The binder in this exercise covers a broad, largely hydrophobic surface of NatE, an N-terminal methionine N(alpha)-acetyltransferase from Panagrolaimidae nematodes. The surface takes in a helix near the target's N-terminus, aromatic loops running into a strand, and a later helix, with charged residues around the edges.

Target sequence: MASTSALEVKQELKDEIAEILQGLSLNPSSAPKDMDEKNGDDDSVAYGSSRFDEMGNFKFGNKAPKYIGKCFICLGEVTQHNIAQLKEINKQVLPVVYNERFYNEVMNAGEFAKLAYFNDSVVGAVCCRPEVKENRKRLYIMMIGTLAPYRRSSIGTMLISHVLALCEKDTNIESVYLHVQSSNKAAMEFYKKFGFEVVDHVKNYYKRIEPNDAYLLEKAVNNGVLSAKKENTSSCVDFE

Starting binder, a three-helix minibinder of 75 residues: SEEEELSEDDIAFIRFLRREIREMIRAFRENGEGDLELMEEMIIIILSMLGIDDKKLLEAIFKAIDRLEEKRKKQ

Predicted complex (target, then binder):
Amino acid sequence: MASTSALEVKQELKDEIAEILQGLSLNPSSAPKDMDEKNGDDDSVAYGSSRFDEMGNFKFGNKAPKYIGKCFICLGEVTQHNIAQLKEINKQVLPVVYNERFYNEVMNAGEFAKLAYFNDSVVGAVCCRPEVKENRKRLYIMMIGTLAPYRRSSIGTMLISHVLALCEKDTNIESVYLHVQSSNKAAMEFYKKFGFEVVDHVKNYYKRIEPNDAYLLEKAVNNGVLSAKKENTSSCVDFE
Amino acid sequence: SEEEELSEDDIAFIRFLRREIREMIRAFRENGEGDLELMEEMIIIILSMLGIDDKKLLEAIFKAIDRLEEKRKKQ
Repeated sequence: MASTSALEVKQELKDEIAEILQGLSLNPSSAPKDMDEKNGDDDSVAYGSSRFDEMGNFKFGNKAPKYIGKCFICLGEVTQHNIAQLKEINKQVLPVVYNERFYNEVMNAGEFAKLAYFNDSVVGAVCCRPEVKENRKRLYIMMIGTLAPYRRSSIGTMLISHVLALCEKDTNIESVYLHVQSSNKAAMEFYKKFGFEVVDHVKNYYKRIEPNDAYLLEKAVNNGVLSAKKENTSSCVDFE
Repeated sequence: SEEEELSEDDIAFIRFLRREIREMIRAFRENGEGDLELMEEMIIIILSMLGIDDKKLLEAIFKAIDRLEEKRKKQ
């Protein structure tokens, strides 16, 4: 794969967006020359939308205050220098307390562990473990989450999309899976948007919270197949 | 003022999102199906990671997405 600079990617995207906008004004099944007497594509009309605040700045997600910098959001690796920020995210976002083995693993995970940034603040994270068992390679999402003020924004989509991009990069991965607390309906609906399916129901998965059961969600990738569902299989637990 | 160099991983991720958006647009054009909210989120991610802060462009994109949603409701 050839390396491409950020400037080249910006130019390619601008050209594609222009084509998208022009194509979106046309009927996809046909190209009739029926002129719309009303100019519905009038760019001179100010567009008022819930996507912009009262000052005209793009709103990012829910009603939390935003600091709009040059780079709104990005991903960064977990390192020894920023591991405390991951610990803080986990403390605020997750119903469990991870042990030091987890943190040692993720500091050395490279692209499988990422922090999500908004205006240079860590607002979310994802931590994955590639697994090989019985000659099947799978990707386990040990942790994924976003601070509450940044939910209903693009942060969660960025985190899960990063995971799916890893699967595209390593075609030996047959599926990706995670546990979701059974009461967390919002998370269930969110992962379904990305093609995850419920493949198991694991009782007594959590030690310190109620409900203590989890659904196992899995997405087949790279022409893989979902795990065979039979009974509550043993789960991998990196938390107390 | 200065352009921040994107890593190879960042470029690959942005290209992955571009392919996903293209597939969503193609699917919508062919059968009117697809999650337009998700497509919008992916576009926002790309624009934000590239530091593109062009309000007229954002407005044009949102107008286009809203038109697609209106067409789907009539279909």

All structures are models, and calculation rather than experiment decides whether a swap strengthens, weakens or maintains binding. Each round makes its swaps in the template, the best binder so far.

## Round 1: Helices 1 and 3

What does R22→K + F62→L do to the starting binder? Predicted binding is unchanged, and the template stays. Lysine keeps arginine's salt bridge to target E16, while leucine lies against the same target R51, F52 and F58 as phenylalanine. Each swap preserves the basic chemistry, positive in one case and hydrophobic in the other.

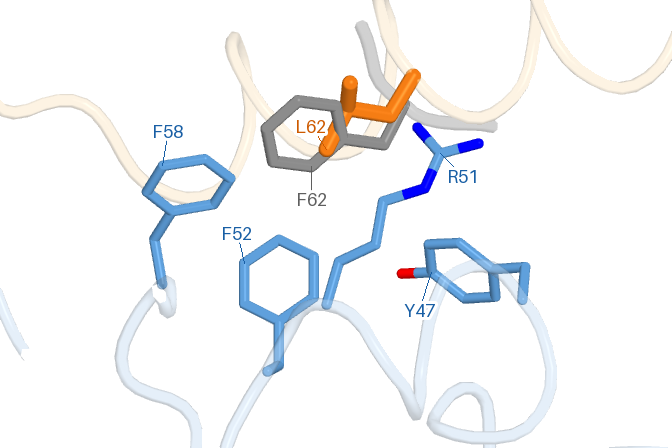
F62→L beside target Y47, R51, F52 and F58, with the old side chain gray, the new one orange and the target blue. Here and below, any dashes link polar atoms that lie close in one sampled model; the description keeps to bonds found in a majority of the models.

## Round 2: The start of helix 1

How does D9→S + I14→V fare? The pair is predicted to boost binding and becomes the template. Binder D9 forms a salt bridge with target K169 but also sits near the like charge of target E111. Serine gives up the bridge and hydrogen-bonds to E111 instead, plausibly relieving repulsion. At binder position 14, a faint contact with target V9 gives way to packing against target L13. Either swap could be responsible.

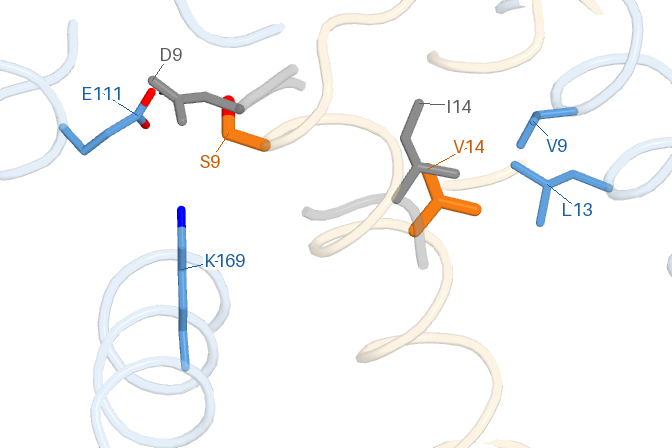
D9→S and I14→V with target V9, L13, E111 and K169.

## Round 3: Three ring positions

What follows from F13→L + F16→Y + L58→Y? Predicted binding is improved, and all three swaps are carried forward. Binder Y58 reaches target F52 as well as F58, a natural setting for an aromatic ring. Binder Y16 keeps the old contacts with target S161, L164, A165 and E168. The smaller binder L13 leaves target M158 and H162 but retains S161, which binder L17 now also meets. Better aromatic packing or an easier fit along the target helix may explain the gain.

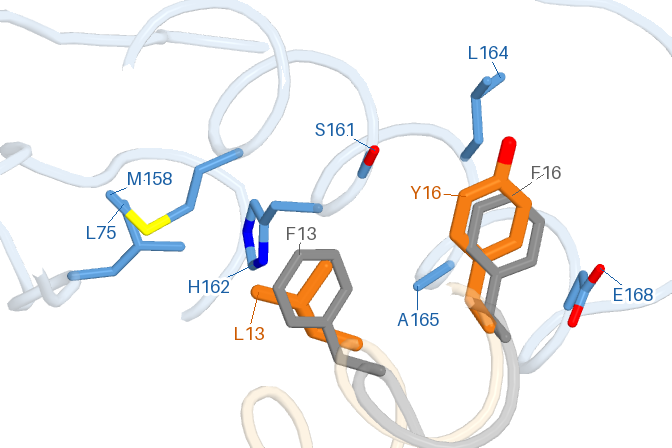
F16→Y and F13→L near target M158, S161, H162, L164, A165 and E168.

## Round 4: Alanine, tryptophan and tyrosine

Where does L13→A + L57→W + F62→Y lead? Predicted binding is sharply reduced, so the template stands. The binder settles into a different position. Its A13 loses target S161 and only grazes A165, while its W57 spreads from target I17 onto A18 and L21. Binder F62 had rested against target R51, F52 and F58, with a backbone hydrogen bond to Y47; tyrosine merely brushes R51. Losing that aromatic cluster is probably costly, though any of the swaps could have displaced the binder.

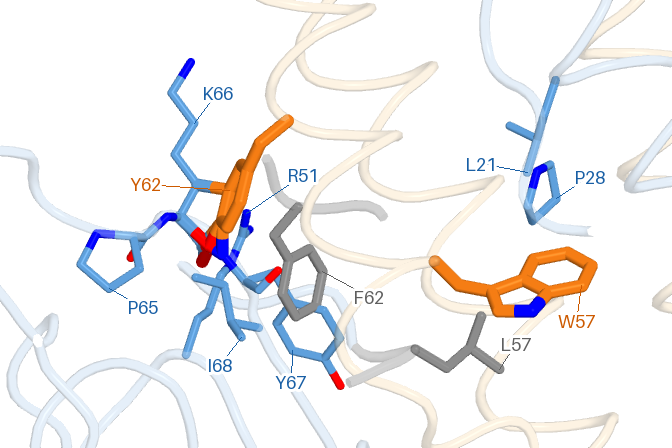
F62→Y and L57→W with target residues including L21, R51 and Y67.

## Round 5: One swap per helix

What happens with L13→Y + I43→V + I61→M? This set is predicted to diminish binding and is dropped. Binder Y13 adds target L75, M158 and H162 to its S161 contact and hydrogen-bonds to the M158 backbone. Binder M61 firms up a light touch on target L21, but V43 nearly loses target I20. Nearby, binder A12 and L17 come away from target K169 and S161. A ring at 13 may hold its neighbors off the surface, or the shorter valine may be the cost.

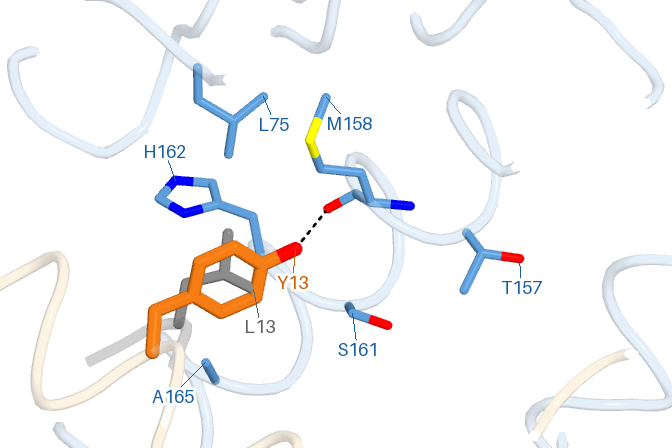
L13→Y among target L75, M158, S161 and H162.

## Round 6: A charge reversal

What is the effect of L17→A + R18→D + R67→K? Predicted binding holds level, and the template is kept. Binder A17 no longer reaches target S161, and D18 puts a negative charge near target E16, where arginine had rested. Position 67 makes no lasting contact with either side chain. The apparent drawbacks have no net cost, which the contacts do not explain.

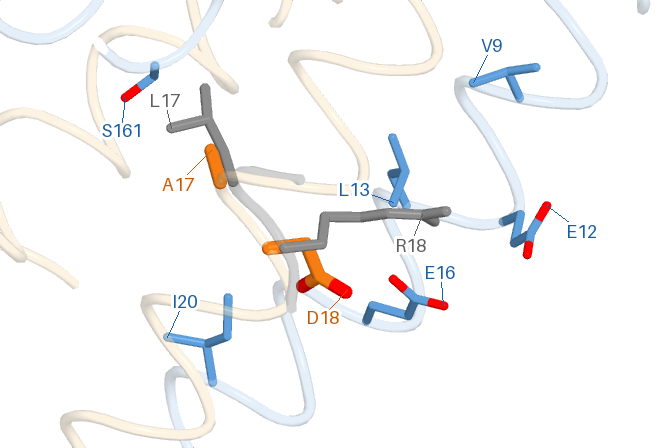
R18→D and L17→A near target L13, E16, I20 and S161.

## Round 7: Two glutamates

Does E8→Y + E59→D change anything? Predicted binding is about the same, and neither swap is kept. Binder position 8 loses a marginal contact with target K169. Binder D59 stays against target Y47 and F52 and adds hydrogen bonds to the backbone of G48 and S49. Such bonds compete with water, which may limit their value.

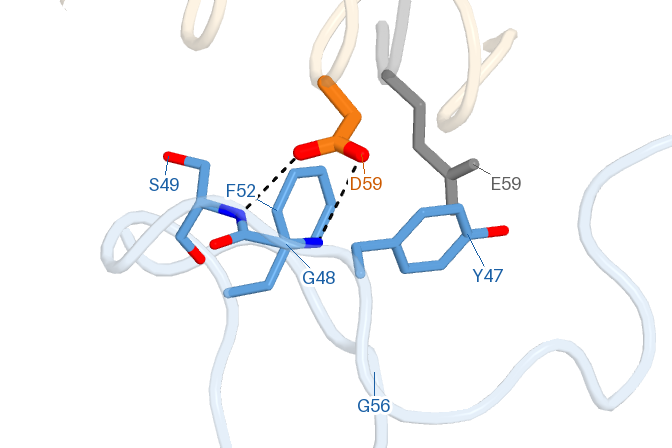
E59→D beside target Y47, G48, S49 and F52.

## Round 8: Along helix 3

What comes of I61→T + R67→E? The pair leaves predicted binding unchanged and is not adopted. Binder I61 only skims target I17, L21 and L24, whereas threonine settles against L21. Binder position 67 remains free of stable contacts, which likely explains why reversing its charge is tolerated.

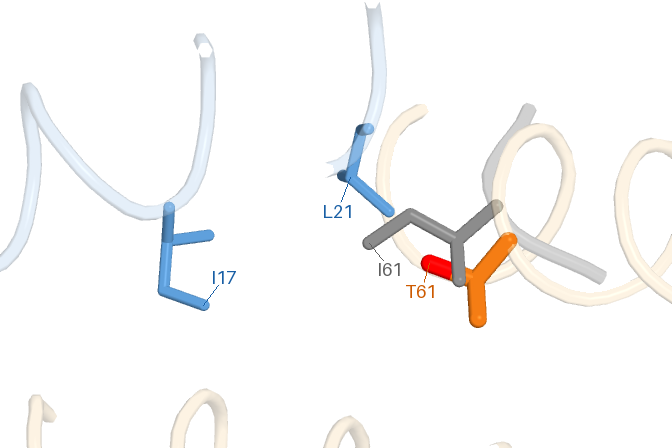
I61→T next to target I17 and L21.

## Round 9: Helix 2 and two loops

How does the binder respond to E4→R + I45→F + D53→L? Predicted binding is greatly reduced, and the swaps are discarded. Binder I45 nestles against target S154, T157 and M158. Phenylalanine keeps only M158 of these and reaches I73, while the binder moves and its I44 loses target F58. Binder R4 trades a slight touch on target K70 for F72 and a backbone hydrogen bond with K10; position 53 stays unengaged. A ring too bulky for the site at 45 is a plausible cause, though it is not tested alone.

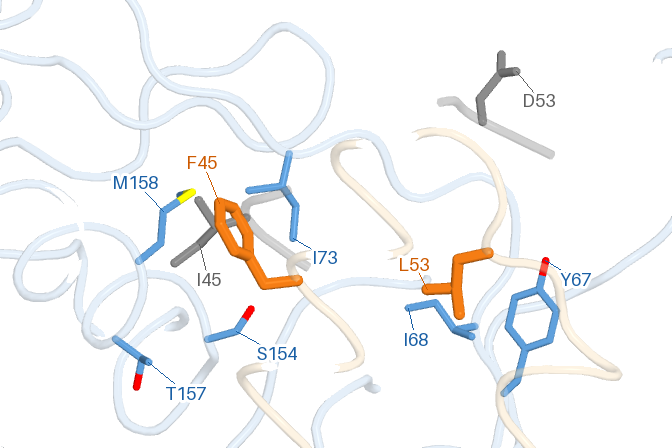
I45→F and D53→L with target Y67, I73, S154, T157 and M158.

## Round 10: An arginine and a serine

What does R18→L + S48→E bring? It is predicted to diminish binding, so the template remains. Binder L18 keeps target E16 and adds I20. Binder S48 hydrogen-bonds to the backbone of target F72 and I73, whereas glutamate loses those bonds and touches only I73. Since position 18 has already tolerated aspartate, the likelier cause is a long, charged side chain where a small hydroxyl had fitted.

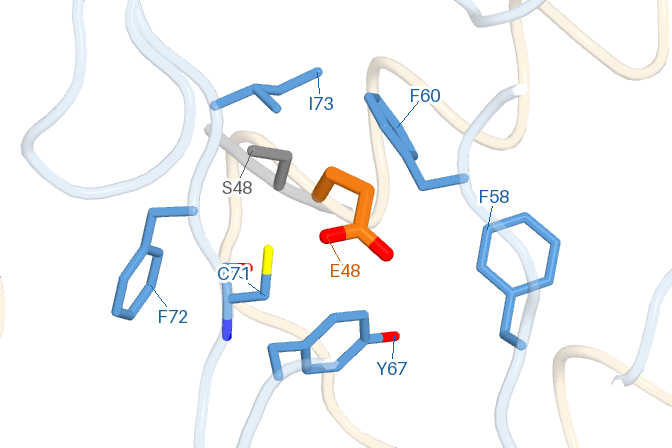
S48→E near target F58, F60, F72 and I73.

## Round 11: Shorter side chains

How does E2→D + I46→V compare? Predicted binding is unchanged, as is the template. Binder position 2 has no stable partner before or after, and position 46 goes from none to a faint contact with target I17. Elsewhere, binder Y58 loses target F52 and F58 without a net penalty, a caution against giving it sole credit for round 3.

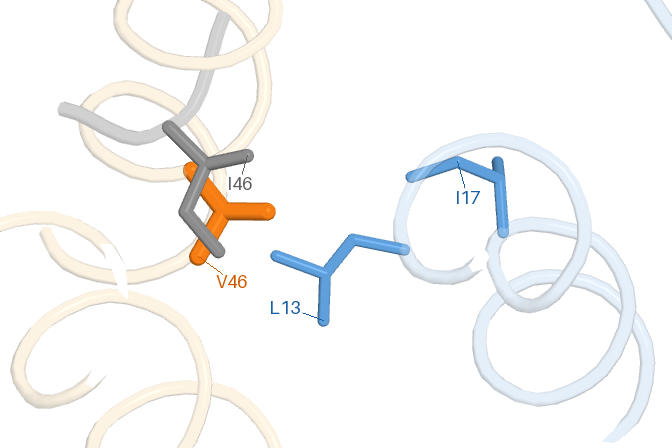
I46→V with target L13 and I17.

## Round 12: The middle of helix 1

What about Y16→F + R18→M + I21→T? Predicted binding stays level, and the set is left behind. Binder F16 covers the same target residues as tyrosine, suggesting that the hydroxyl is dispensable. Binder M18 extends from target E16 to L13, I17 and I20, while T21 keeps isoleucine's contact with I20. The wider hydrophobic contact brings no net gain.

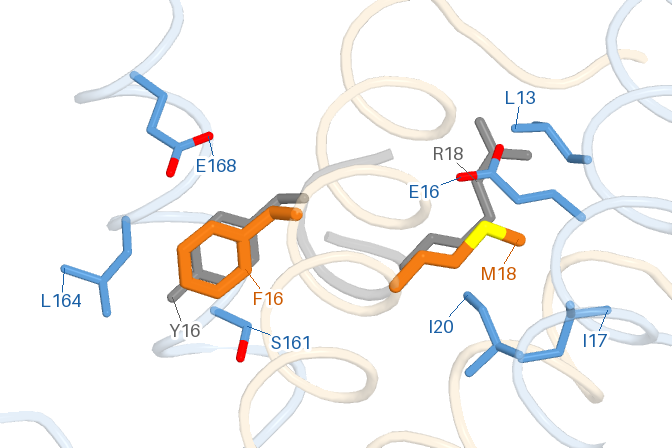
Y16→F and R18→M with target L13, E16, I17, I20, S161, L164 and E168.

## Round 13: Positions 17, 18 and 71

What results from L17→T + R18→E + K71→Y? There is no clear change in predicted binding, and the template stands. Binder T17 loosens the contact with target S161. Binder E18 brings like charge near target E16 but also lies along I17 and I20. Tyrosine at the previously unengaged position 71 reaches target A31, P32 and M35. Gains and losses may cancel, or all may be minor.

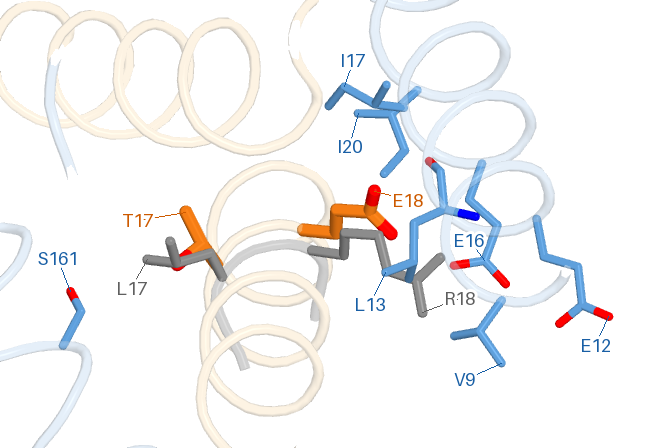
R18→E and L17→T near target E16, I17, I20 and S161.

## Round 14: Glycine and tryptophan

How does L38→G + K71→W turn out? Predicted binding is preserved, with no new template. Glycine gives up binder L38's contacts with target T157 and F194, but binder M42 now meets F194, perhaps compensating. Binder W71 finds target S30, A31 and P32, where lysine had no regular partner.

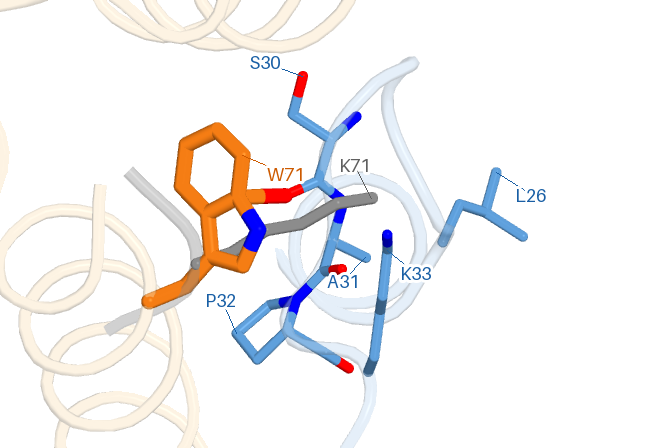
K71→W beside target S30, A31 and P32.

## Round 15: Two loops and a leucine

Does E3→M + L38→Q + D53→H make a difference? Predicted binding is unchanged, and none is retained. Binder Q38 keeps target F194 but loses T157, H53 gains a partner in target Y67, and position 3 remains unengaged. Together with round 14, this suggests that position 38 need not be hydrophobic.

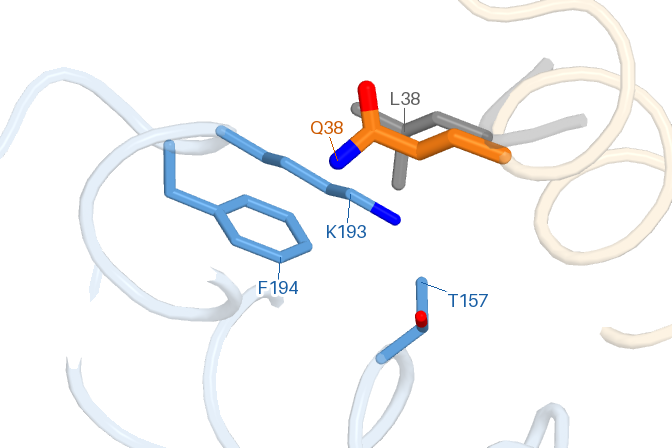
L38→Q with target T157, K193 and F194.

## Round 16: Keeping the charges

What does R29→K + E41→D do? Predicted binding is again about the same, so the template holds. Binder position 29 moves from target L26 to N27. Binder D41 loses glutamate's hydrogen bond to target T157, but bonds to S154 and still lies against both. Either acid appears to suit these hydroxyl-bearing residues.

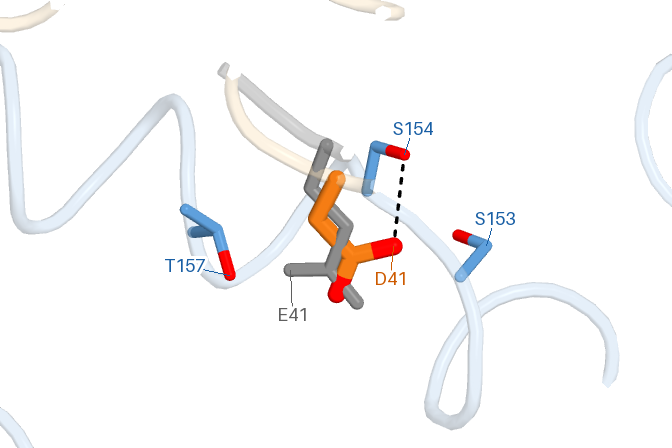
E41→D next to target S153, S154 and T157.

## Round 17: Positions 17, 67 and 71

What is the outcome of L17→Y + R67→H + K71→M? The set is predicted to diminish binding severely and is dropped. Binder Y17 adds a hydrogen bond to leucine's contact with target S161, but the binder is repositioned, and its S9 and A12 lose target K114 and K169. Binder H67 and M71, at formerly unengaged positions, just graze target L24 and N27. Those positions have tolerated other swaps, and 17 has accepted smaller residues, so crowding by tyrosine is a reasonable guess.

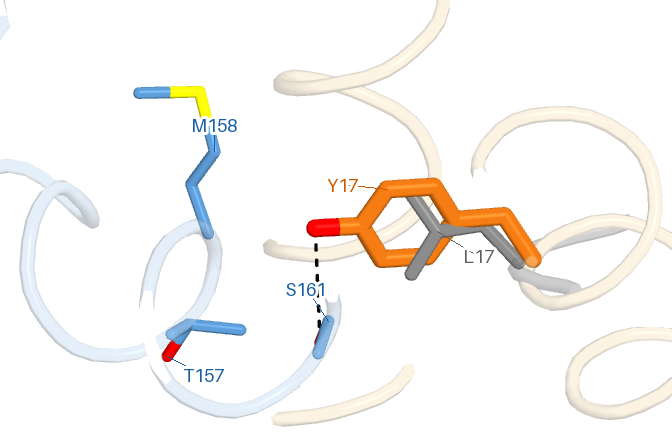
L17→Y beside target T157, M158 and S161.

## What the predictions favor

The best design is the template from round 3, carrying D9→S + F13→L + I14→V + F16→Y + L58→Y. Its modelled interface is confident, and its predicted binding is improved over the start.

Final binder: SEEEELSESDIALVRYLRREIREMIRAFRENGEGDLELMEEMIIIILSMLGIDDKKLYEAIFKAIDRLEEKRKKQ

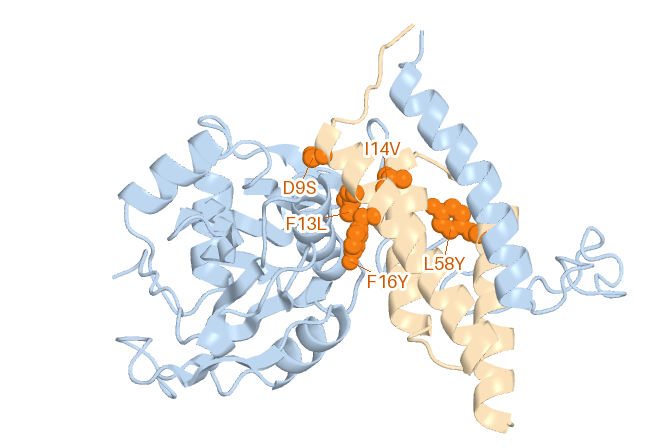
The whole final complex, with the target pale blue, the binder pale orange and side chains that differ from the start as orange spheres.

Because the swaps come in groups, single-position preferences are inferences. On binder helix 2, the predictions favor a compact hydrophobic residue at 45 against target S154, T157 and M158, a serine at 48 bonding to the backbone of target F72 and I73, and either acid at 41.

On helix 1, they favor a neutral serine at 9 near target E111 and K114, valine at 14, leucine at 13, either phenylalanine or tyrosine at 16, and leucine or something smaller at 17. On helix 3, tyrosine at 58 and phenylalanine or leucine at 62 suit target F52 and F58. Binder positions 18, 38, 67 and 71 appear permissive, and extra contacts there bring no clear gain.

The choices to avoid are those seen in designs with weaker predicted binding: phenylalanine at 45, glutamate at 48, tyrosine at 13 or 17, and the combination of A13, W57 and Y62.